# A minibinder for PilG, side chain by side chain

Our target is the protein PilG from Gammaproteobacteria.

Target sequence: MNKTALIIDDSATARIGIKNMLQNLGYTAHTANNGLDALERVLSVQPDVILLDLSMPVLEGTDVLSLLKQHSTTQKIPVIILSGKEGICDRMRAQTLGAVGFLGKPCKAELLTDLLTSLNLTA

Starting binder sequence: SKAKAVLAFFRDVLIENYPELVGPDNILRVFVGGRDYVVDLDPDSDDPLKNLLLLAEAYRELRQ

Predicted starting complex, target first:
């Protein structure tokens, strides 16, 4: 049974790289390139897992995360944060908002696989 | 449009979490962060993107 993932990142290189990793793991993978596109795409795709970049135009990643976790139809979708520069404050803020995991960029396939396995999200 | 769909989703978040702030006229009225916010939450209004961005500002203040 295949799981669906949504990758939300304004970097085309990051989106393509992570999409390829997820496809190699058996996911159906979708992308969004800003917070507005992301929220519309969550509603249409209904993903099993979201990988979310915090640094995005229009709506910030923390706004997107907060909205997803406060809406009854989306609050159960696990959200993994993608970050290029990760401080303790950013991790604590993401955890407080309800993120289930954190991955540094550039995303390494081994680390992504380990995290998905630990969360019981393997395709 | 994406702005309309997202504004509707955002309004649902407000209704679920701050129902007292949204009247039957679909207007958010709240004093928060030192400012009065009066935001049209109707996705079919003239400028749903403008309303969405103003709502996002108010929402950041509400959750602090």

Every structure and binding outcome here comes from computational prediction, and none from measurement.

## The binder's aromatic residues and the end of helix 2

Round 1 is Y59->H, in the binder's second helix. Taken alone, this variant is predicted to bind less tightly than the incumbent, our best design so far, which for now is the starting sequence. Consider what the tyrosine does: it hydrogen bonds to target S66 and Q70, and lies against target L67 and Q70. Histidine can form hydrogen bonds too, but it is shorter and may not reach the same partners. The variant has no reliable predicted placement on the target, so that remains an inference. We keep Y59.

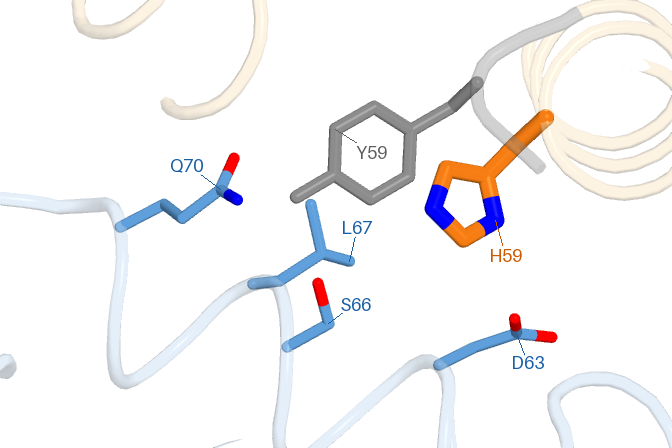
Y59->H is laid onto the incumbent's pose, with the old side chain in gray, the new one in orange, and target D63, S66, L67 and Q70 in blue. Throughout, dashed lines are the polar contacts of just the one model drawn; the description keeps to bonds found in a majority of the models.

Round 2 moves to helix 1 with F9->T/N17->Y. In the prediction, this variant engages the target less strongly than the incumbent does. Binder F9 sits among target L39, L43, L67, H71 and T74, while binder N17 hydrogen bonds to the backbone of target Q70. A small, polar threonine would probably cover those leucines poorly, and a bulky tyrosine might lose the backbone bond. But the new complex is uncertain and the edits come together, so we cannot divide the blame. Neither is kept.

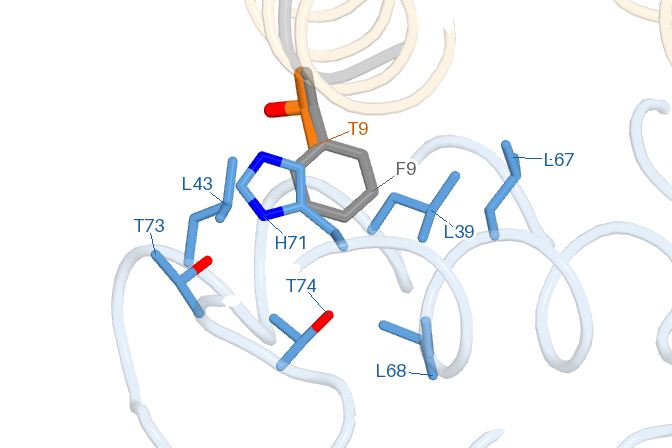
F9->T is overlaid on the incumbent's pose among target L39, L43, L67, L68, H71 and T74.

Round 3 tries the next position along, F10->W. The binder bearing it is expected to stick to the target worse than the incumbent. Binder F10 rests on target L67, whereas the tryptophan variant cannot be placed with confidence. Tryptophan is still aromatic, so the trouble may be that its larger ring system does not fit. F10 stays.

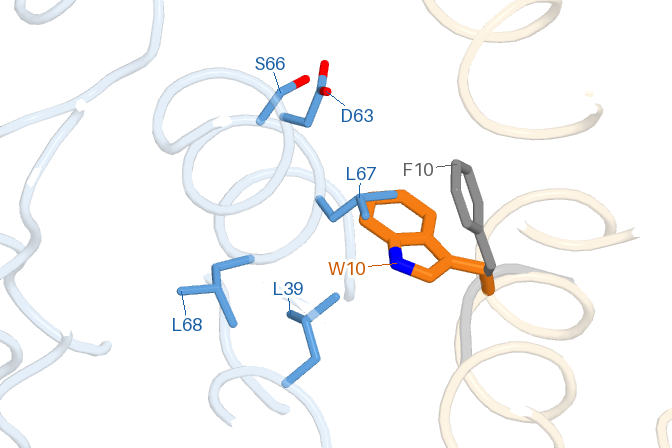
F10->W is superimposed on the incumbent's pose near target L39, D63, S66, L67 and L68.

Round 4 is R63->L, near the end of helix 2. Predicted binding after this edit is worse than the incumbent's. Binder R63 only grazes target S66 and L97, and the leucine variant gives no dependable pose, so the contacts do not explain the loss. We keep the arginine.

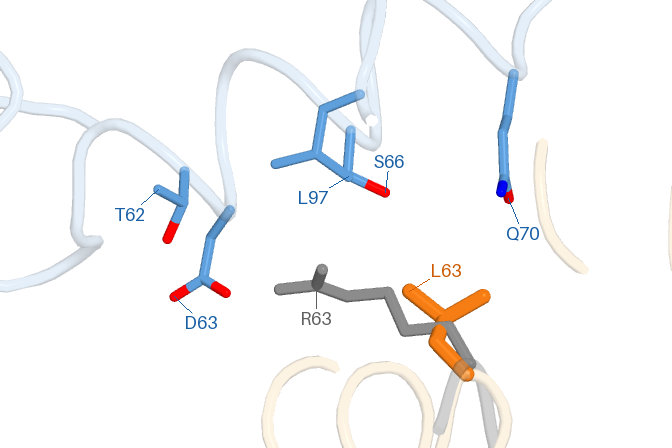
R63->L is laid onto the incumbent's pose beside target T62, D63, S66, Q70 and L97.

Round 5 is Y59->F. Per the model, binding moves downward relative to the incumbent. Phenylalanine retains the ring that leans on target L67 but lacks the hydroxyl, so its side chain cannot hydrogen bond to target S66 or Q70. Although the variant's position is unresolved, this and the histidine result suggest that the site needs a polar group held out at tyrosine's length. The starting design remains the incumbent.

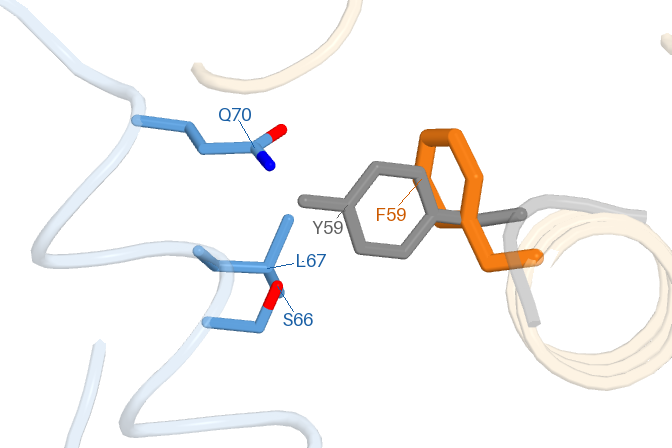
Y59->F is overlaid on the incumbent's pose with target S66, L67 and Q70.

## The start of helix 1 and the face of helix 2

Round 6 pairs edits early in helix 1, K2->S/V6->A. Taken together, they are predicted to make binding far tighter than the incumbent's. Binder K2 lies against target L36, D37 and E40 and forms a salt bridge with D37, but it also brings its positive charge close to target R41. Serine gives up the salt bridge, avoids the like charge, still touches L36 and hydrogen bonds to E40. At binder position 6, alanine meets target L36 and L39 just as valine does.

Now notice what happens elsewhere: binder A5 comes against target E40, and binder L52 against target L36. Smaller side chains may let the helices settle closer, though we cannot say which edit is responsible. Both carry forward in the new incumbent.

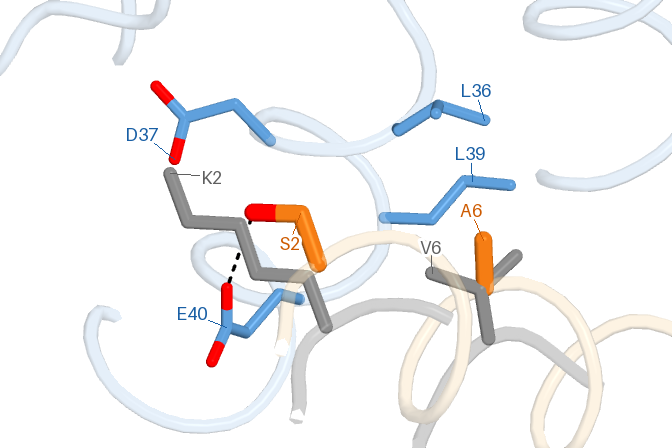
K2->S/V6->A is shown with target L36, D37, L39 and E40.

Round 7 makes A56->S/Y59->F in helix 2. This variant is computed to engage the target far less strongly than the incumbent. Binder A56 only brushes L59 in a target loop, while binder Y59 hydrogen bonds to target S66 and Q70 and rests on L67. The edits thus add a hydroxyl near a leucine and remove one from polar partners. Either could hurt, and with no trustworthy pose this round cannot separate them. We drop both.

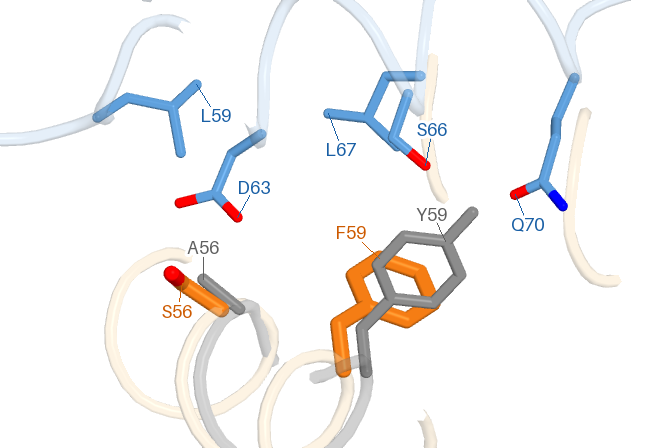
A56->S/Y59->F is laid onto the incumbent's pose near target L59, D63, S66, L67 and Q70.

Round 8 takes Y59->F by itself. The binder bearing it is predicted to stick far worse than the incumbent, again without a clear placement. So removing the hydroxyl that serves target S66 and Q70 is enough for a large loss. Whether A56->S does any harm of its own stays open, and the incumbent is unchanged.

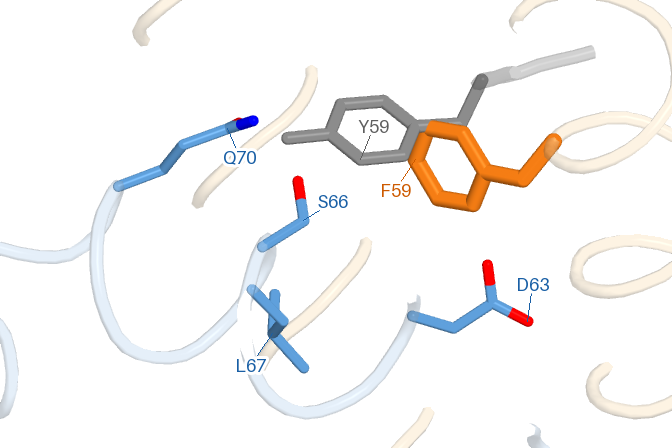
Y59->F appears beside target D63, S66, L67 and Q70.

Round 9 returns to the start of helix 1 with S2->R. Modelled binding after this edit is better than the incumbent's. The serine's contact with target L36 and its hydrogen bond to E40 give way to an arginine lying against target D37. A positive side chain plausibly suits that acidic neighbor, though no salt bridge appears.

The other end of the interface changes too. Binder Y59 now presses against target S66, binder R60 presses against target D63, and binder R63 hydrogen bonds to the backbone of target T62. The gain may therefore come from a small shift of the whole binder. R2 joins the incumbent.

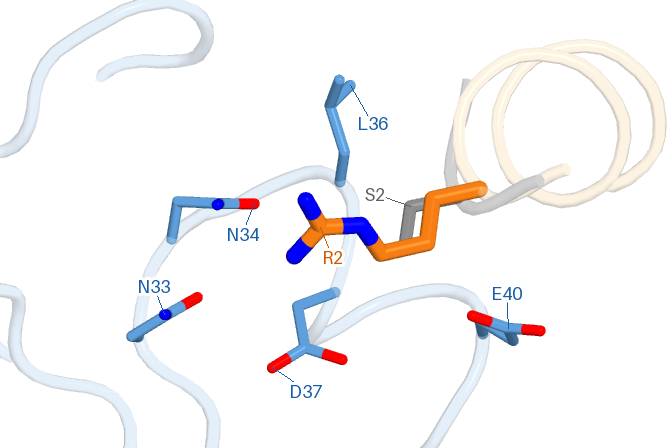
S2->R is shown with target N33, N34, L36, D37 and E40.

## The target helix from T62 to Q70

Round 10 applies R63->L to this incumbent. Per the model, binding moves sharply downward. By now binder R63 has its hydrogen bond to the backbone of target T62, a salt bridge with target D63 and contact with S66, although it sits near the like charge of target R93. Leucine would relieve that repulsion but can supply neither polar interaction, and the variant finds no convincing pose. The polar contacts seem to outweigh the repulsion, which could explain why the edit costs more than in round 4. R63 stays.

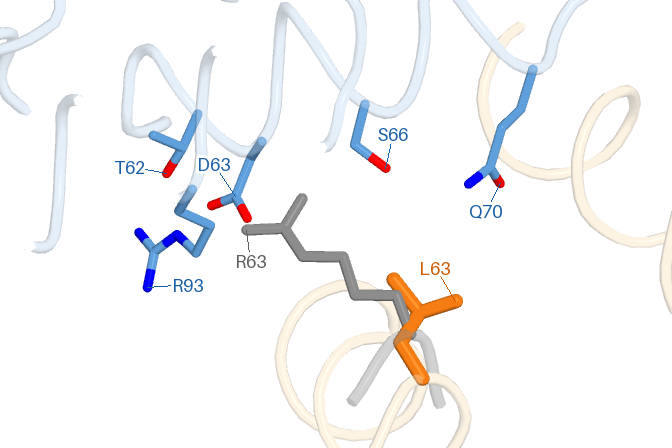
R63->L is drawn with target T62, D63, S66, Q70 and R93.

Round 11 combines Y59->F/R63->L. This variant is expected to bind far less tightly than the incumbent, and here we have a pose to inspect. Binder F59 holds on to target L67 but loses the tyrosine's hydrogen bonds and packing with S66 and Q70. Binder L63 merely skims target S66 and Q70, with the arginine's links to T62 and D63 gone. In helix 1, binder N17 stops packing against target Q70, and binder R2 comes near the positive target R41. Hydrophobic side chains appear to be poor partners for this polar stretch, and we keep neither edit.

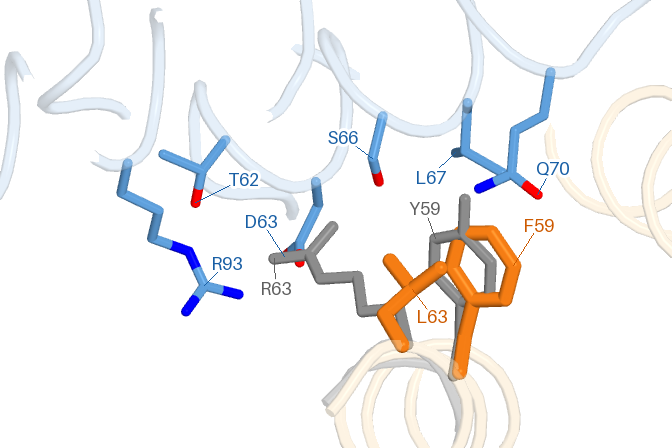
Y59->F/R63->L is shown against target T62, D63, S66, L67, Q70 and R93.

Round 12 is Y59->F with binder R63 left in place. In the prediction, the variant engages the target far less strongly than the incumbent, and its placement is uncertain. The incumbent's tyrosine lies across target S66, L67 and Q70 and hydrogen bonds to S66 and Q70. Apparently even a well-engaged R63 cannot make up for the missing hydroxyl, so we retain Y59.

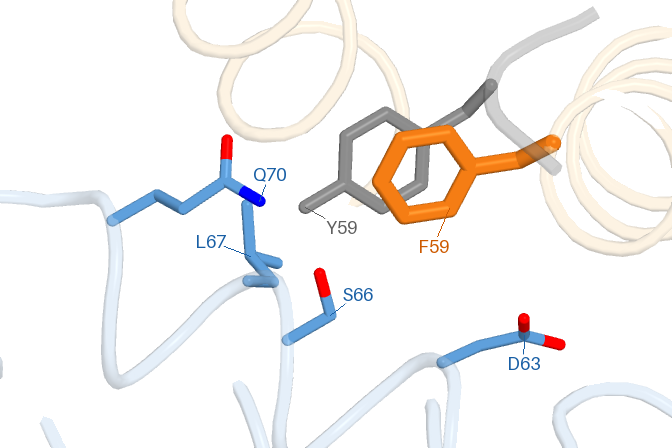
Y59->F is drawn with target D63, S66, L67 and Q70.

## The leucine-rich patch and its rim

Round 13 is F10->V, in helix 1. The binder bearing it is computed to stick far worse than the incumbent. Valine is hydrophobic, but it may be too short to reach target L67 as the phenylalanine does, and its branched shape is less comfortable in a helix. We have no reliable pose to check this against. With tryptophan also losing in round 3, the position seems to prefer phenylalanine's size and shape, and F10 is kept.

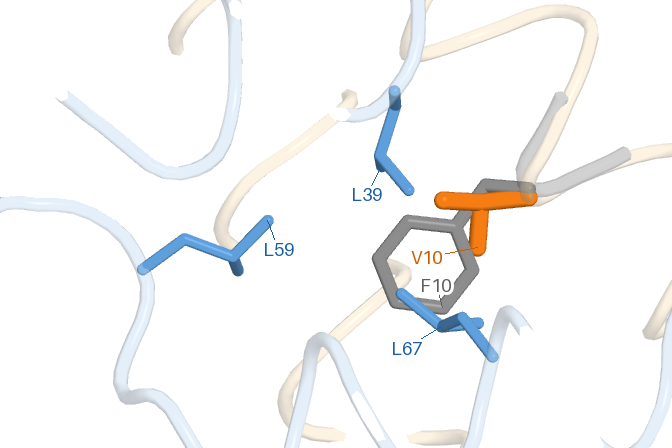
F10->V appears with target L39, L59 and L67.

Round 14 tries its neighbor, F9->L. Predicted binding after this edit is far worse than the incumbent's. Binder F9 spans L39 and L43 on one target helix, L67 and L68 on another, and H71 and T74 in the following loop. Where the leucine variant sits is unclear. Since threonine also features in a losing variant, a reasonable inference is that this pocket needs a broad, flat ring, and hydrophobicity alone is not enough. We keep F9.

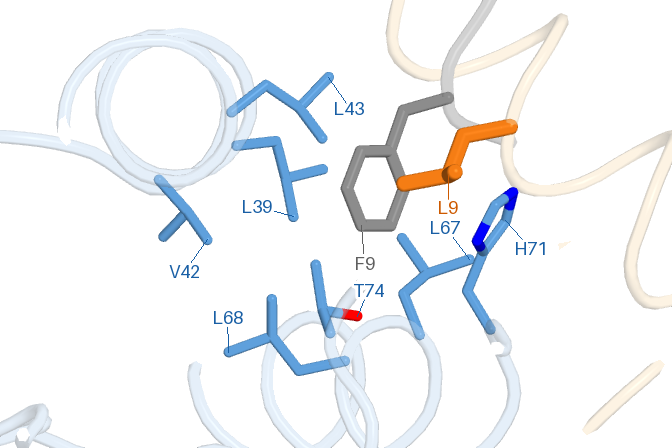
F9->L is shown among target L39, V42, L43, L67, L68, H71 and T74.

Round 15 is L52->V, in helix 2. Per the model, binding moves upward relative to the incumbent. Both side chains touch target L36, so the local contacts do not explain the gain. Farther away, binder D12 gains a hydrogen bond to target H71, and binder R63 packs against target D63. Perhaps the shorter side chain preserves the hydrophobic contact while letting the binder seat better. The V52 design becomes the incumbent.

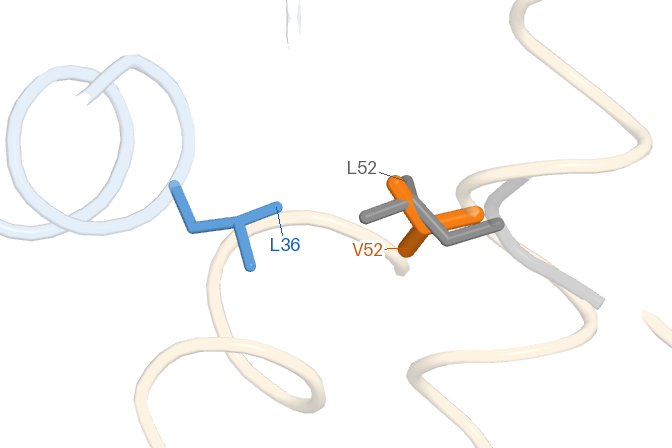
L52->V is shown next to target L36.

Round 16 makes R2->S/L55->A, one edit in each helix. Going by the prediction, this variant may well bind about as tightly as the incumbent. Binder position 2 trades its contact with target D37 for contact with L36 and a hydrogen bond to E40. Binder position 55 has no steady target contact as either leucine or alanine. Elsewhere, binder F10 picks up target L59, while binder R63 loses its hydrogen bonding to target T62. These changes may offset each other, and we cannot assume that either edit is neutral alone. The incumbent stays.

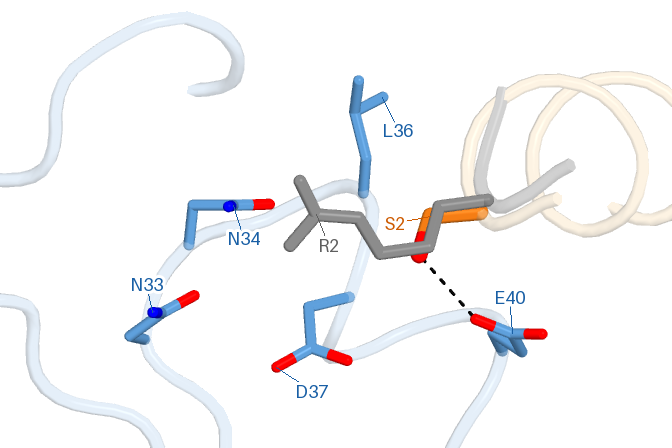
R2->S is drawn with target N33, N34, L36, D37 and E40.

## The interface as a whole

The best design overall is the one from round 15. It differs from the start by K2->R/V6->A/L52->V and is predicted to bind far better, with a confidently modelled interface.

Final binder sequence: SRAKAALAFFRDVLIENYPELVGPDNILRVFVGGRDYVVDLDPDSDDPLKNVLLLAEAYRELRQ

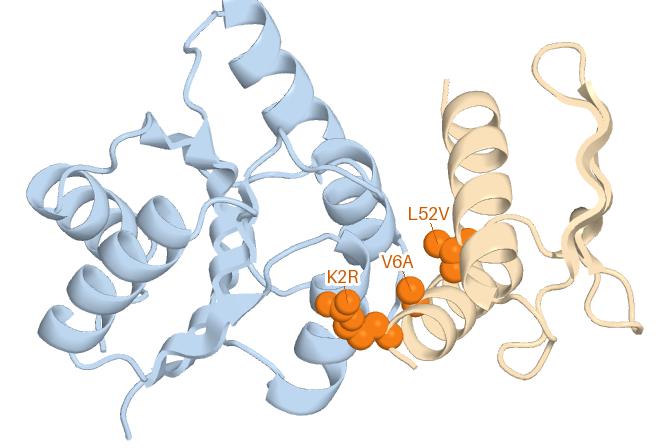
The whole final complex has the target in pale blue, the binder in pale orange, and the side chains that differ from the start as orange spheres.

So what does PilG want from a binder? At the hydrophobic center, the predictions favor phenylalanine at binder positions 9 and 10, with F9 in the pocket around target L39, L43, L67 and L68, and F10 on L67. Along the polar stretch, they favor tyrosine at binder position 59 to hydrogen bond with target S66 and Q70, and arginine at binder position 63 to engage target T62 and D63. Binder R60 also pairs with target D63, and binder D12, V13, E16 and N17 line target Q70 to S72, though no round tests any of these alone.

Near target L36, the predictions favor compact hydrophobic side chains: valine at binder position 52 and, with less certainty because it is never isolated, alanine at position 6. Binder position 2 looks more accommodating. Arginine beside target D37 beats serine in a direct comparison, but serine keeps pace when paired with L55->A.

The predictions argue against shrinking F9, making F10 either larger or smaller, replacing Y59 with histidine or phenylalanine, and swapping R63 for leucine. They favor a binder with well-fitted rings on the target's leucines and polar groups long enough to reach the partners beside them.